A tyrosine near the target's N-terminus sat among the nonpolar side chains of the binding site, offering an aromatic ring to pack against. The target was a Hedgehog/Intein (Hint) domain-containing protein from Methylobacteriaceae, and its partner was a 67-residue minibinder.

The target sequence was: MLFLYLLCFVAGTQISTMRGNVAVEDLRIGDQAVTASGALRPIVWIGHRAIDGAGVVLIDDQQPIRIRAEAFGPGLPVRDLRLSPGHPVLVGADEDGTGGYLVPIMCLINGTSIIREPVTLVTYWHVELDAHDILLAEGLPAESYLDWGNRPFFEEASDHALHNPDFVVPGLSARCRPVAVDGPAVEAERARLSTVFAASLGEACAWDEAGRFAWIAA

The starting binder was: SMLFRFLYLPPQLNAAQVREAMREVREEIAKLQATDGPDNPRDIDLYRIMLPALEELLPKAEERERQ

In silico complex, binder last:
Amino acid sequence: MLFLYLLCFVAGTQISTMRGNVAVEDLRIGDQAVTASGALRPIVWIGHRAIDGAGVVLIDDQQPIRIRAEAFGPGLPVRDLRLSPGHPVLVGADEDGTGGYLVPIMCLINGTSIIREPVTLVTYWHVELDAHDILLAEGLPAESYLDWGNRPFFEEASDHALHNPDFVVPGLSARCRPVAVDGPAVEAERARLSTVFAASLGEACAWDEAGRFAWIAA
Amino acid sequence: SMLFRFLYLPPQLNAAQVREAMREVREEIAKLQATDGPDNPRDIDLYRIMLPALEELLPKAEERERQ
Repeated sequence: MLFLYLLCFVAGTQISTMRGNVAVEDLRIGDQAVTASGALRPIVWIGHRAIDGAGVVLIDDQQPIRIRAEAFGPGLPVRDLRLSPGHPVLVGADEDGTGGYLVPIMCLINGTSIIREPVTLVTYWHVELDAHDILLAEGLPAESYLDWGNRPFFEEASDHALHNPDFVVPGLSARCRPVAVDGPAVEAERARLSTVFAASLGEACAWDEAGRFAWIAA
Repeated sequence: SMLFRFLYLPPQLNAAQVREAMREVREEIAKLQATDGPDNPRDIDLYRIMLPALEELLPKAEERERQ
């Protein structure tokens, strides 16, 4: 249950920064992250936690969700992306990165391009900006860290955070974008993802027919 | 679950939903107390900070329902 809401990137995930794409575990405090709107925001905190099943497949709440390259459209993501189940992605935004909804990736599992990936070990990372905003993870817009009191989950937590529970649960603070977990916004995105997946199959079929008869036209 | 909705959509919960989320938090704490995992104290503490937040929401939800 609790791990479902920790909202993390899997180790190796490439984050867009002013110095190029950087693996989440190689980010430094002070790096300038590129946000979905194009604004730059400094990274102010980085946290990680490894979850080790000791050879046993992790429970569903701990398993990463694998998002196939281009599951959301061309270059979205540019390569396979792995998120914790509760990590929101931005959907329905305009081309300039404004608008849209944050939707937990588990709400978009479809059995094809977005699925749970069974693993026995995973290392999760998160990144806090100077204000809550939208990072580009493998080019896909995804939520930055929002402190709801979960900082002690990460190895980088200070003893002060563990002994001073002043942190407010995220449910009382505004995110940079509205959240949807069901309803019309989610259903529209699920339908759009089905269309993208179907088109990828249609492109393969069209190529096969074109290739099969190319010698006739010549 | 109502706890899932609380973590993402708390201003939208009604009083019955807030009460259900509180029950779910207490149930998760009890499950962790019944086991001996190395991360359980940390996880219990994270659940425990949710209860004051839910308690703060409850009278607000009740007031909205009276209007």

In the starting model, F4, L7 and Y8 of the binder's first helix gathered around that tyrosine, target Y5. The binder's third helix lay across target L2 and the stretch from W148 to F153. Nothing was measured in a lab: the structures were predicted, and each effect was judged by how the prediction rated the interface. Each step applied one or more substitutions to the working design, the best binder up to that point.

The first step, S1→Y, changed the binder's N-terminal serine, which only grazed target M1 and Y5. The variant was a poorer predicted binder. It could not be placed reliably on the target, so its contacts offered no explanation.

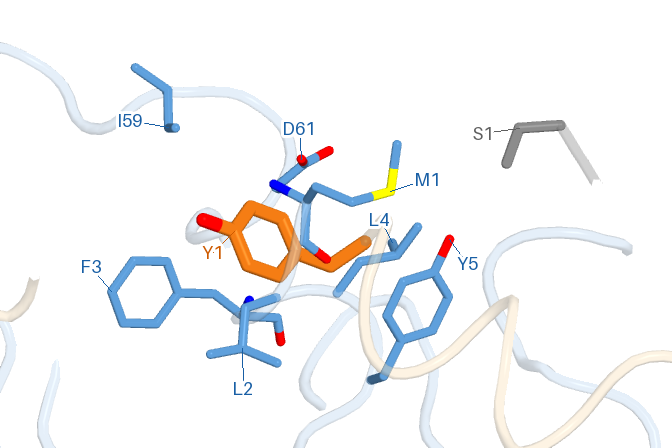
S1→Y is overlaid on the earlier design's pose near target M1 and Y5, with the old side chain gray, the new one orange and target residues blue. Each close-up shows one of several predicted models, with close polar atoms joined by dashes; some don't hold up in repeat predictions, and the text doesn't count them.

L57→F enlarged a third-helix leucine that brushed target L172. Predicted binding was about the same, and the leucine stayed. The phenylalanine made no lasting contact, suggesting a peripheral position, and contacts gained along the first helix brought no clear benefit.

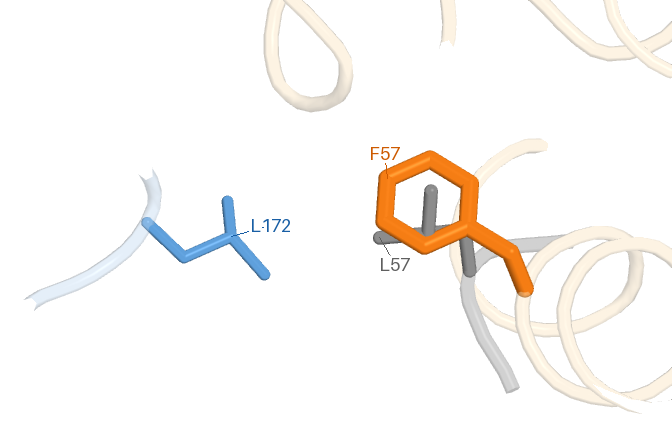
L57→F is shown beside target L172.

The next step, L3→F/F4→N/L7→Y, altered the first helix, where L3 had touched target M1, F4 had rested against target Y5, M106 and V181, and L7 had met target Y5. The result was a poorer predicted binder with no dependable placement. Putting a small polar amide where F4's ring had covered nonpolar surface was a plausible cause, but the three effects could not be separated.

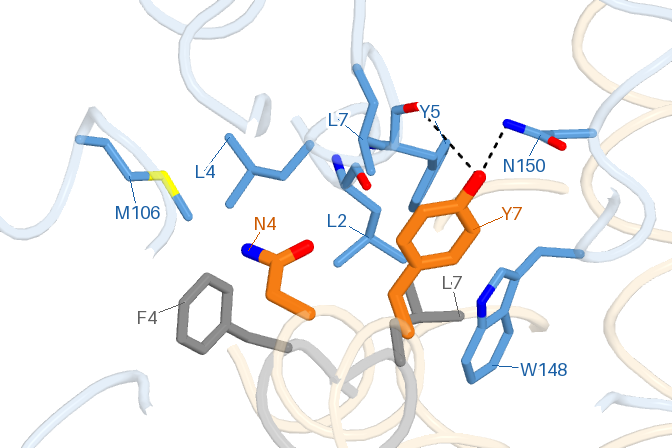
L7→Y and F4→N are shown with target residues including Y5, M106 and W148.

L9→V shortened a residue in the loop after the first helix, where leucine lay against target V179 and V181. This gave a better predicted binder, which became the working design. Valine kept only the V179 contact in this model, so added packing did not explain the gain. Its compact, branched shape may simply have suited the loop better.

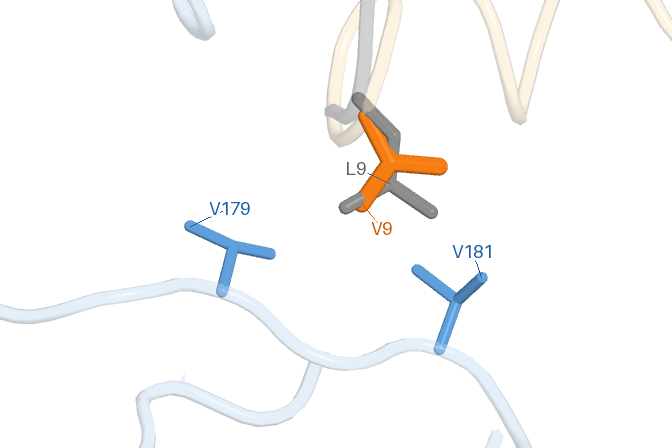
L9→V is shown with target V179 and V181.

Back in the first helix, L7→P replaced a leucine that now touched target Y5 and F167. A far poorer predicted binder resulted, and its position on the target was uncertain. Proline lacks the backbone NH needed for helical hydrogen bonding, so it probably distorted the helix as well as removing leucine's packing.

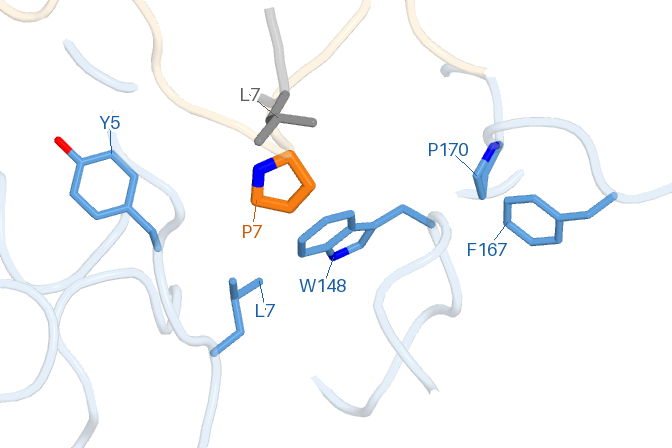
L7→P is shown among target residues including Y5, F167 and P170.

L46→I exchanged a third-helix leucine, lying against target L2 and P152, for its isomer. The variant was neither a better nor a poorer predicted binder and was set aside. Isoleucine kept both partners and reached target F153, as did binder R42. The site seemed to tolerate different branching when nonpolar bulk was preserved.

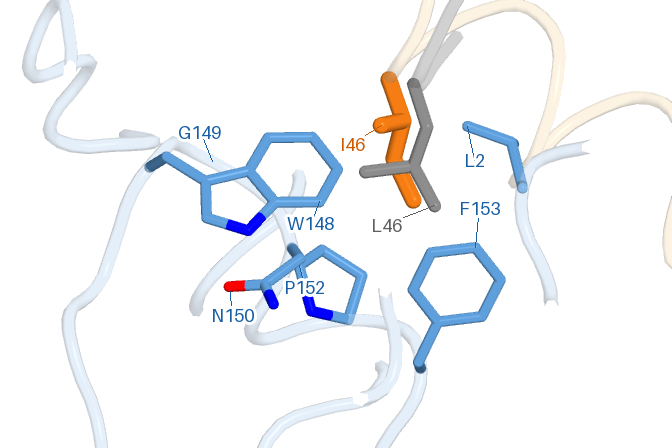
L46→I is shown with target residues including L2, P152 and F153.

F6→V removed a first-helix ring that rested on target F167 and V169. It made the design a poorer predicted binder. Valine lost F167 and scarcely reached V169, so although still hydrophobic, it was probably too short to cover this target loop.

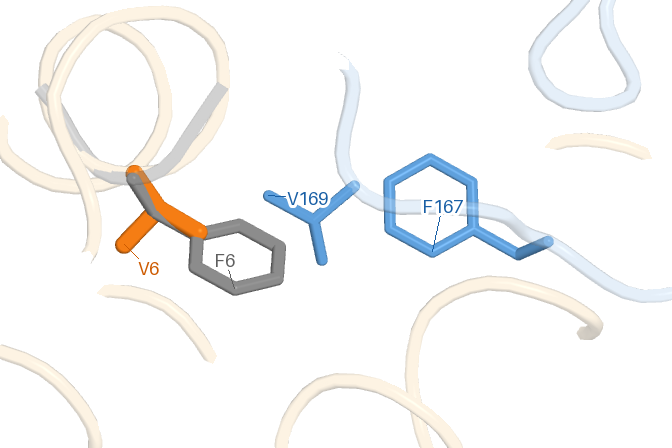
F6→V is shown facing target F167 and V169.

With L46→A, the leucine against target L2 and P152 gave way to alanine. This was a far poorer predicted binder, and the model settled on no convincing arrangement. Set beside the isoleucine result, it suggested that position 46 needed side-chain volume, with a lone methyl group leaving a gap.

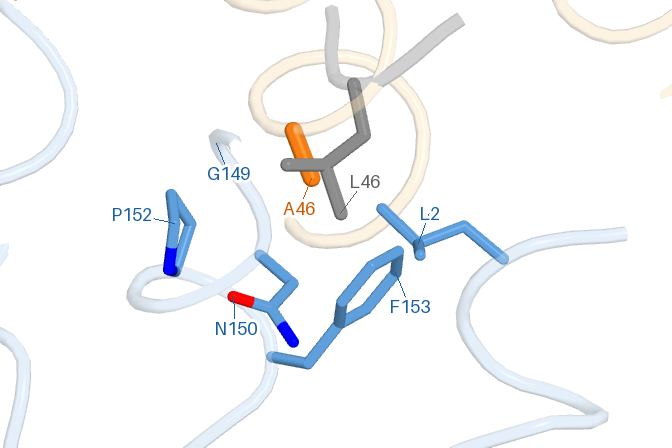
L46→A is shown near target L2, G149, N150, P152 and F153.

V9→E put an acidic side chain in place of the loop valine that touched target V179. The variant came out a poorer predicted binder, so valine remained. Glutamate lay against target V181 and hydrogen-bonded to its backbone, but it also approached target D182. Repulsion between the two acids, along with the cost of stripping water from a charge, may have outweighed the new bond.

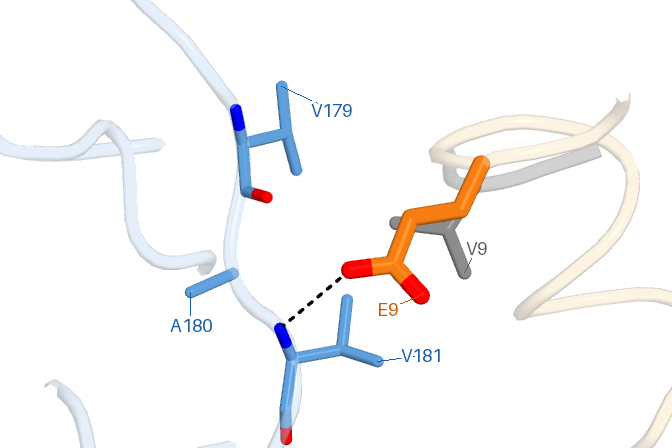
V9→E is shown alongside target V179, A180 and V181.

D43→M changed a third-helix aspartate that touched target L2; its starting salt bridge with target R49 was already absent from the working design's model. The substitution produced a better predicted binder and was carried forward with V9. Methionine spanned target L2, F3 and F153, and a flexible nonpolar chain likely suited that hydrophobic cluster better than a carboxylate did. Neighbouring contacts shifted too: binder R42 gained target F153 and binder L46 gained target Y5 and G149, while binder I49 and M50 lost target G149 and W148, respectively.

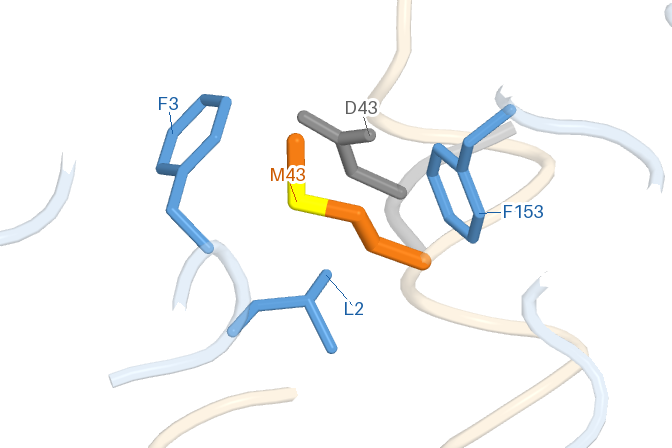
D43→M is shown with target L2, F3 and F153.

One helical turn along, Y47→I replaced a tyrosine that leaned on target L2. The outcome was a far poorer predicted binder that could not be positioned with confidence. Isoleucine may have lacked the ring's reach, and its side chain could not make the hydrogen bond to the backbone of target L2 that tyrosine had made in the starting model.

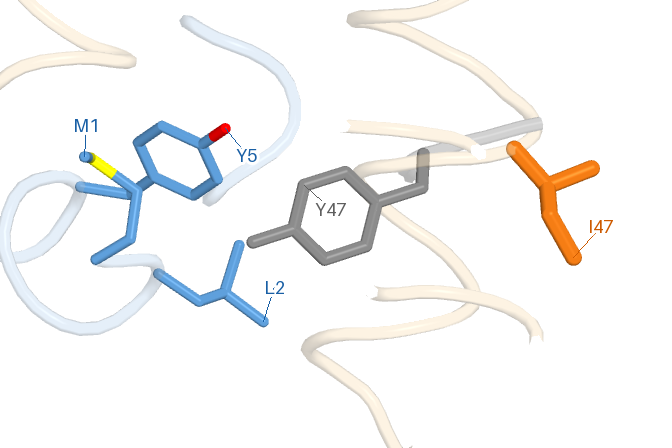
Y47→I is overlaid on the earlier design's pose beside target M1, L2 and Y5.

D36→P/R42→L/I49→K combined a loop substitution with two in the third helix. Binder D36 had no consistent target contact, and I49 touched target F167. Binder R42 lay against target P152, F153 and S158, hydrogen-bonding to the backbone of S158. Together the substitutions yielded a better predicted binder, and all three entered the working design. Binder L42 kept target P152 and F153, K49 still met target F167, and P36 stayed off the interface. Elsewhere, binder F4 gained target P104, binder L46 lost target Y5, and binder L7 traded target W148 for P170 and a backbone-to-backbone hydrogen bond with G171. Proline may have stiffened the loop, but no single substitution could be credited.

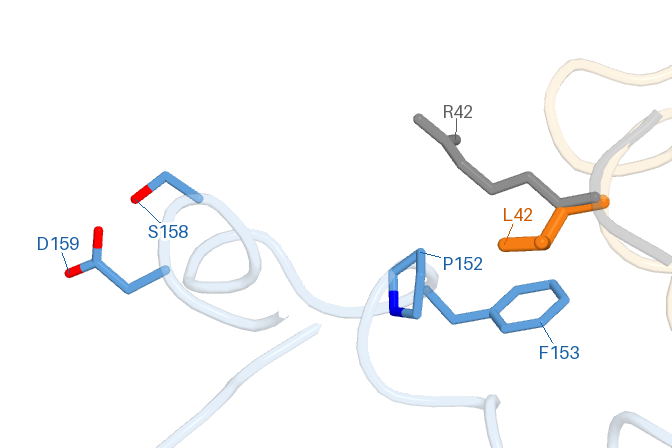
R42→L is shown with target P152, F153, S158 and D159.

F6→W/Y8→I/L46→R involved the first and third helices. F6 touched target V169, while Y8 nestled among target L4, Y5, G86, P104, V179 and V181 and hydrogen-bonded to the backbone of G86. L46 contacted target L2, W148, G149, F153 and F167. The combination was a far poorer predicted binder, without a trustworthy placement. Losing the tyrosine's network or burying arginine's charge could each have been costly, and the bulkier tryptophan might also have contributed.

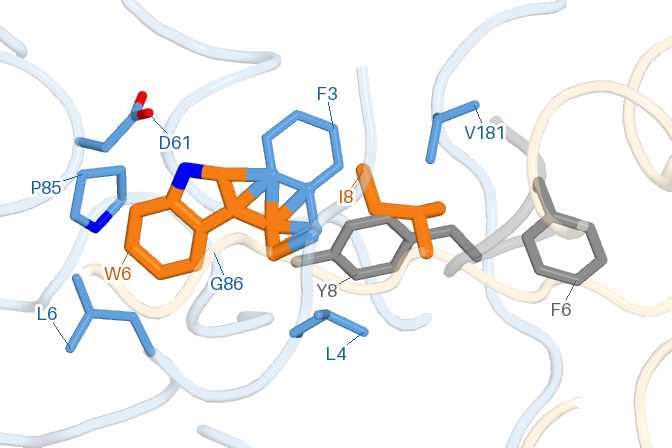
Y8→I and F6→W are shown with target residues including L4, G86 and V181.

L42→R restored the starting arginine where leucine lay on target P152 and F153. Predicted binding was essentially unchanged, and the working design kept leucine. Arginine touched the same pair, presumably through its aliphatic stem, while some contacts elsewhere shifted. This implied that the earlier three-part gain owed more to P36, K49 or both than to L42.

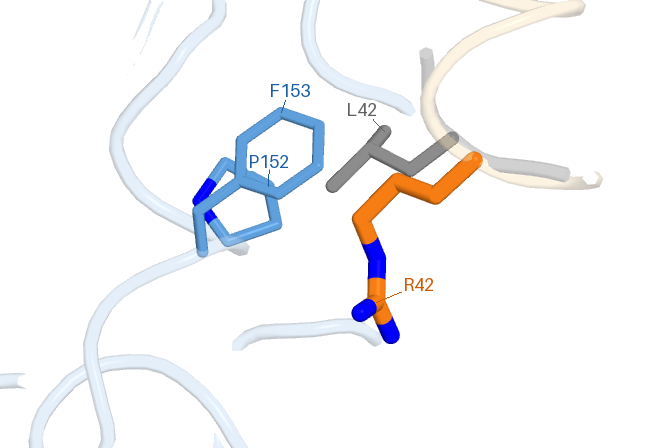
L42→R is shown against target P152 and F153.

In L3→F/F6→L/M50→E, the first-helix residues had touched target M1 and V169, respectively, and the third-helix methionine had lain against target L2 and F167. This step gave a far poorer predicted binder, with no reliable arrangement to inspect. A charge between nonpolar target residues was a likely liability, as was losing the ring at position 6, though neither was isolated here.

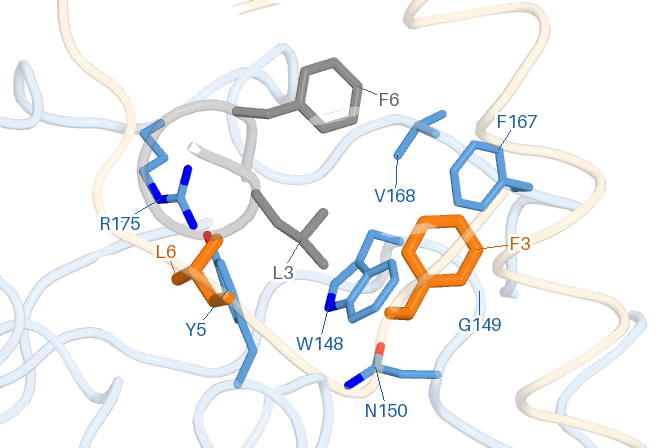
L3→F and F6→L are overlaid on the earlier design's pose, with target residues including Y5, W148 and F167.

The best design of the series carried L9→V/D36→P/R42→L/D43→M/I49→K. It was a far better predicted binder than the start, and its interface was modelled with confidence.

Its sequence was: SMLFRFLYVPPQLNAAQVREAMREVREEIAKLQATPGPDNPLMIDLYRKMLPALEELLPKAEERERQ

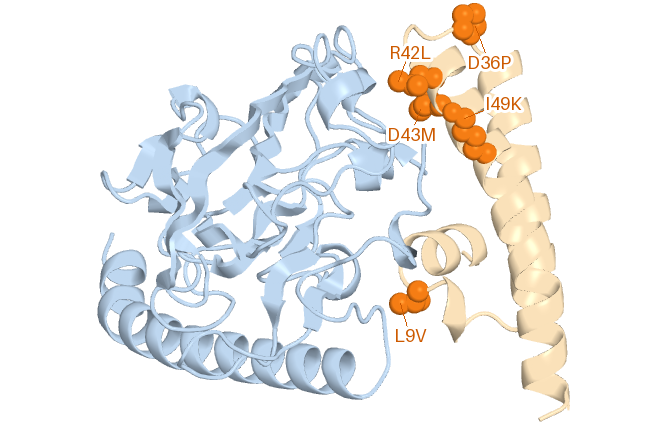
The whole final complex is shown with the target pale blue, the binder pale orange and side chains that differ from the start as orange spheres.

Overall, the predictions favored a broad nonpolar face with polar anchors. On the binder's first helix, this meant rings at 4, 6 and 8 and leucine at 7, covering target Y5, P104, M106, V169 and V181, with Y8 hydrogen-bonded to the backbone of target G86. Single substitutions supported F6 and L7, whereas the case for F4 and Y8 rested on contacts and combined changes. At binder position 9, compact valine was preferred to leucine or glutamate.

On the third helix, the predictions favored methionine over aspartate at 43, leucine or isoleucine at 46 and tyrosine at 47, which together with M50 surrounded target L2. Position 42 accepted leucine or arginine, and P36 and K49 were supported only jointly. Salt bridges from binder R5 to target D182 and from binder D39 to target R49 were present but untested. The changes to avoid were proline at 7, smaller side chains at 6, 46 or 47, tyrosine at 1, an acid at 9 beside target D182 and, less certainly, charges at 46 or 50 within the nonpolar face.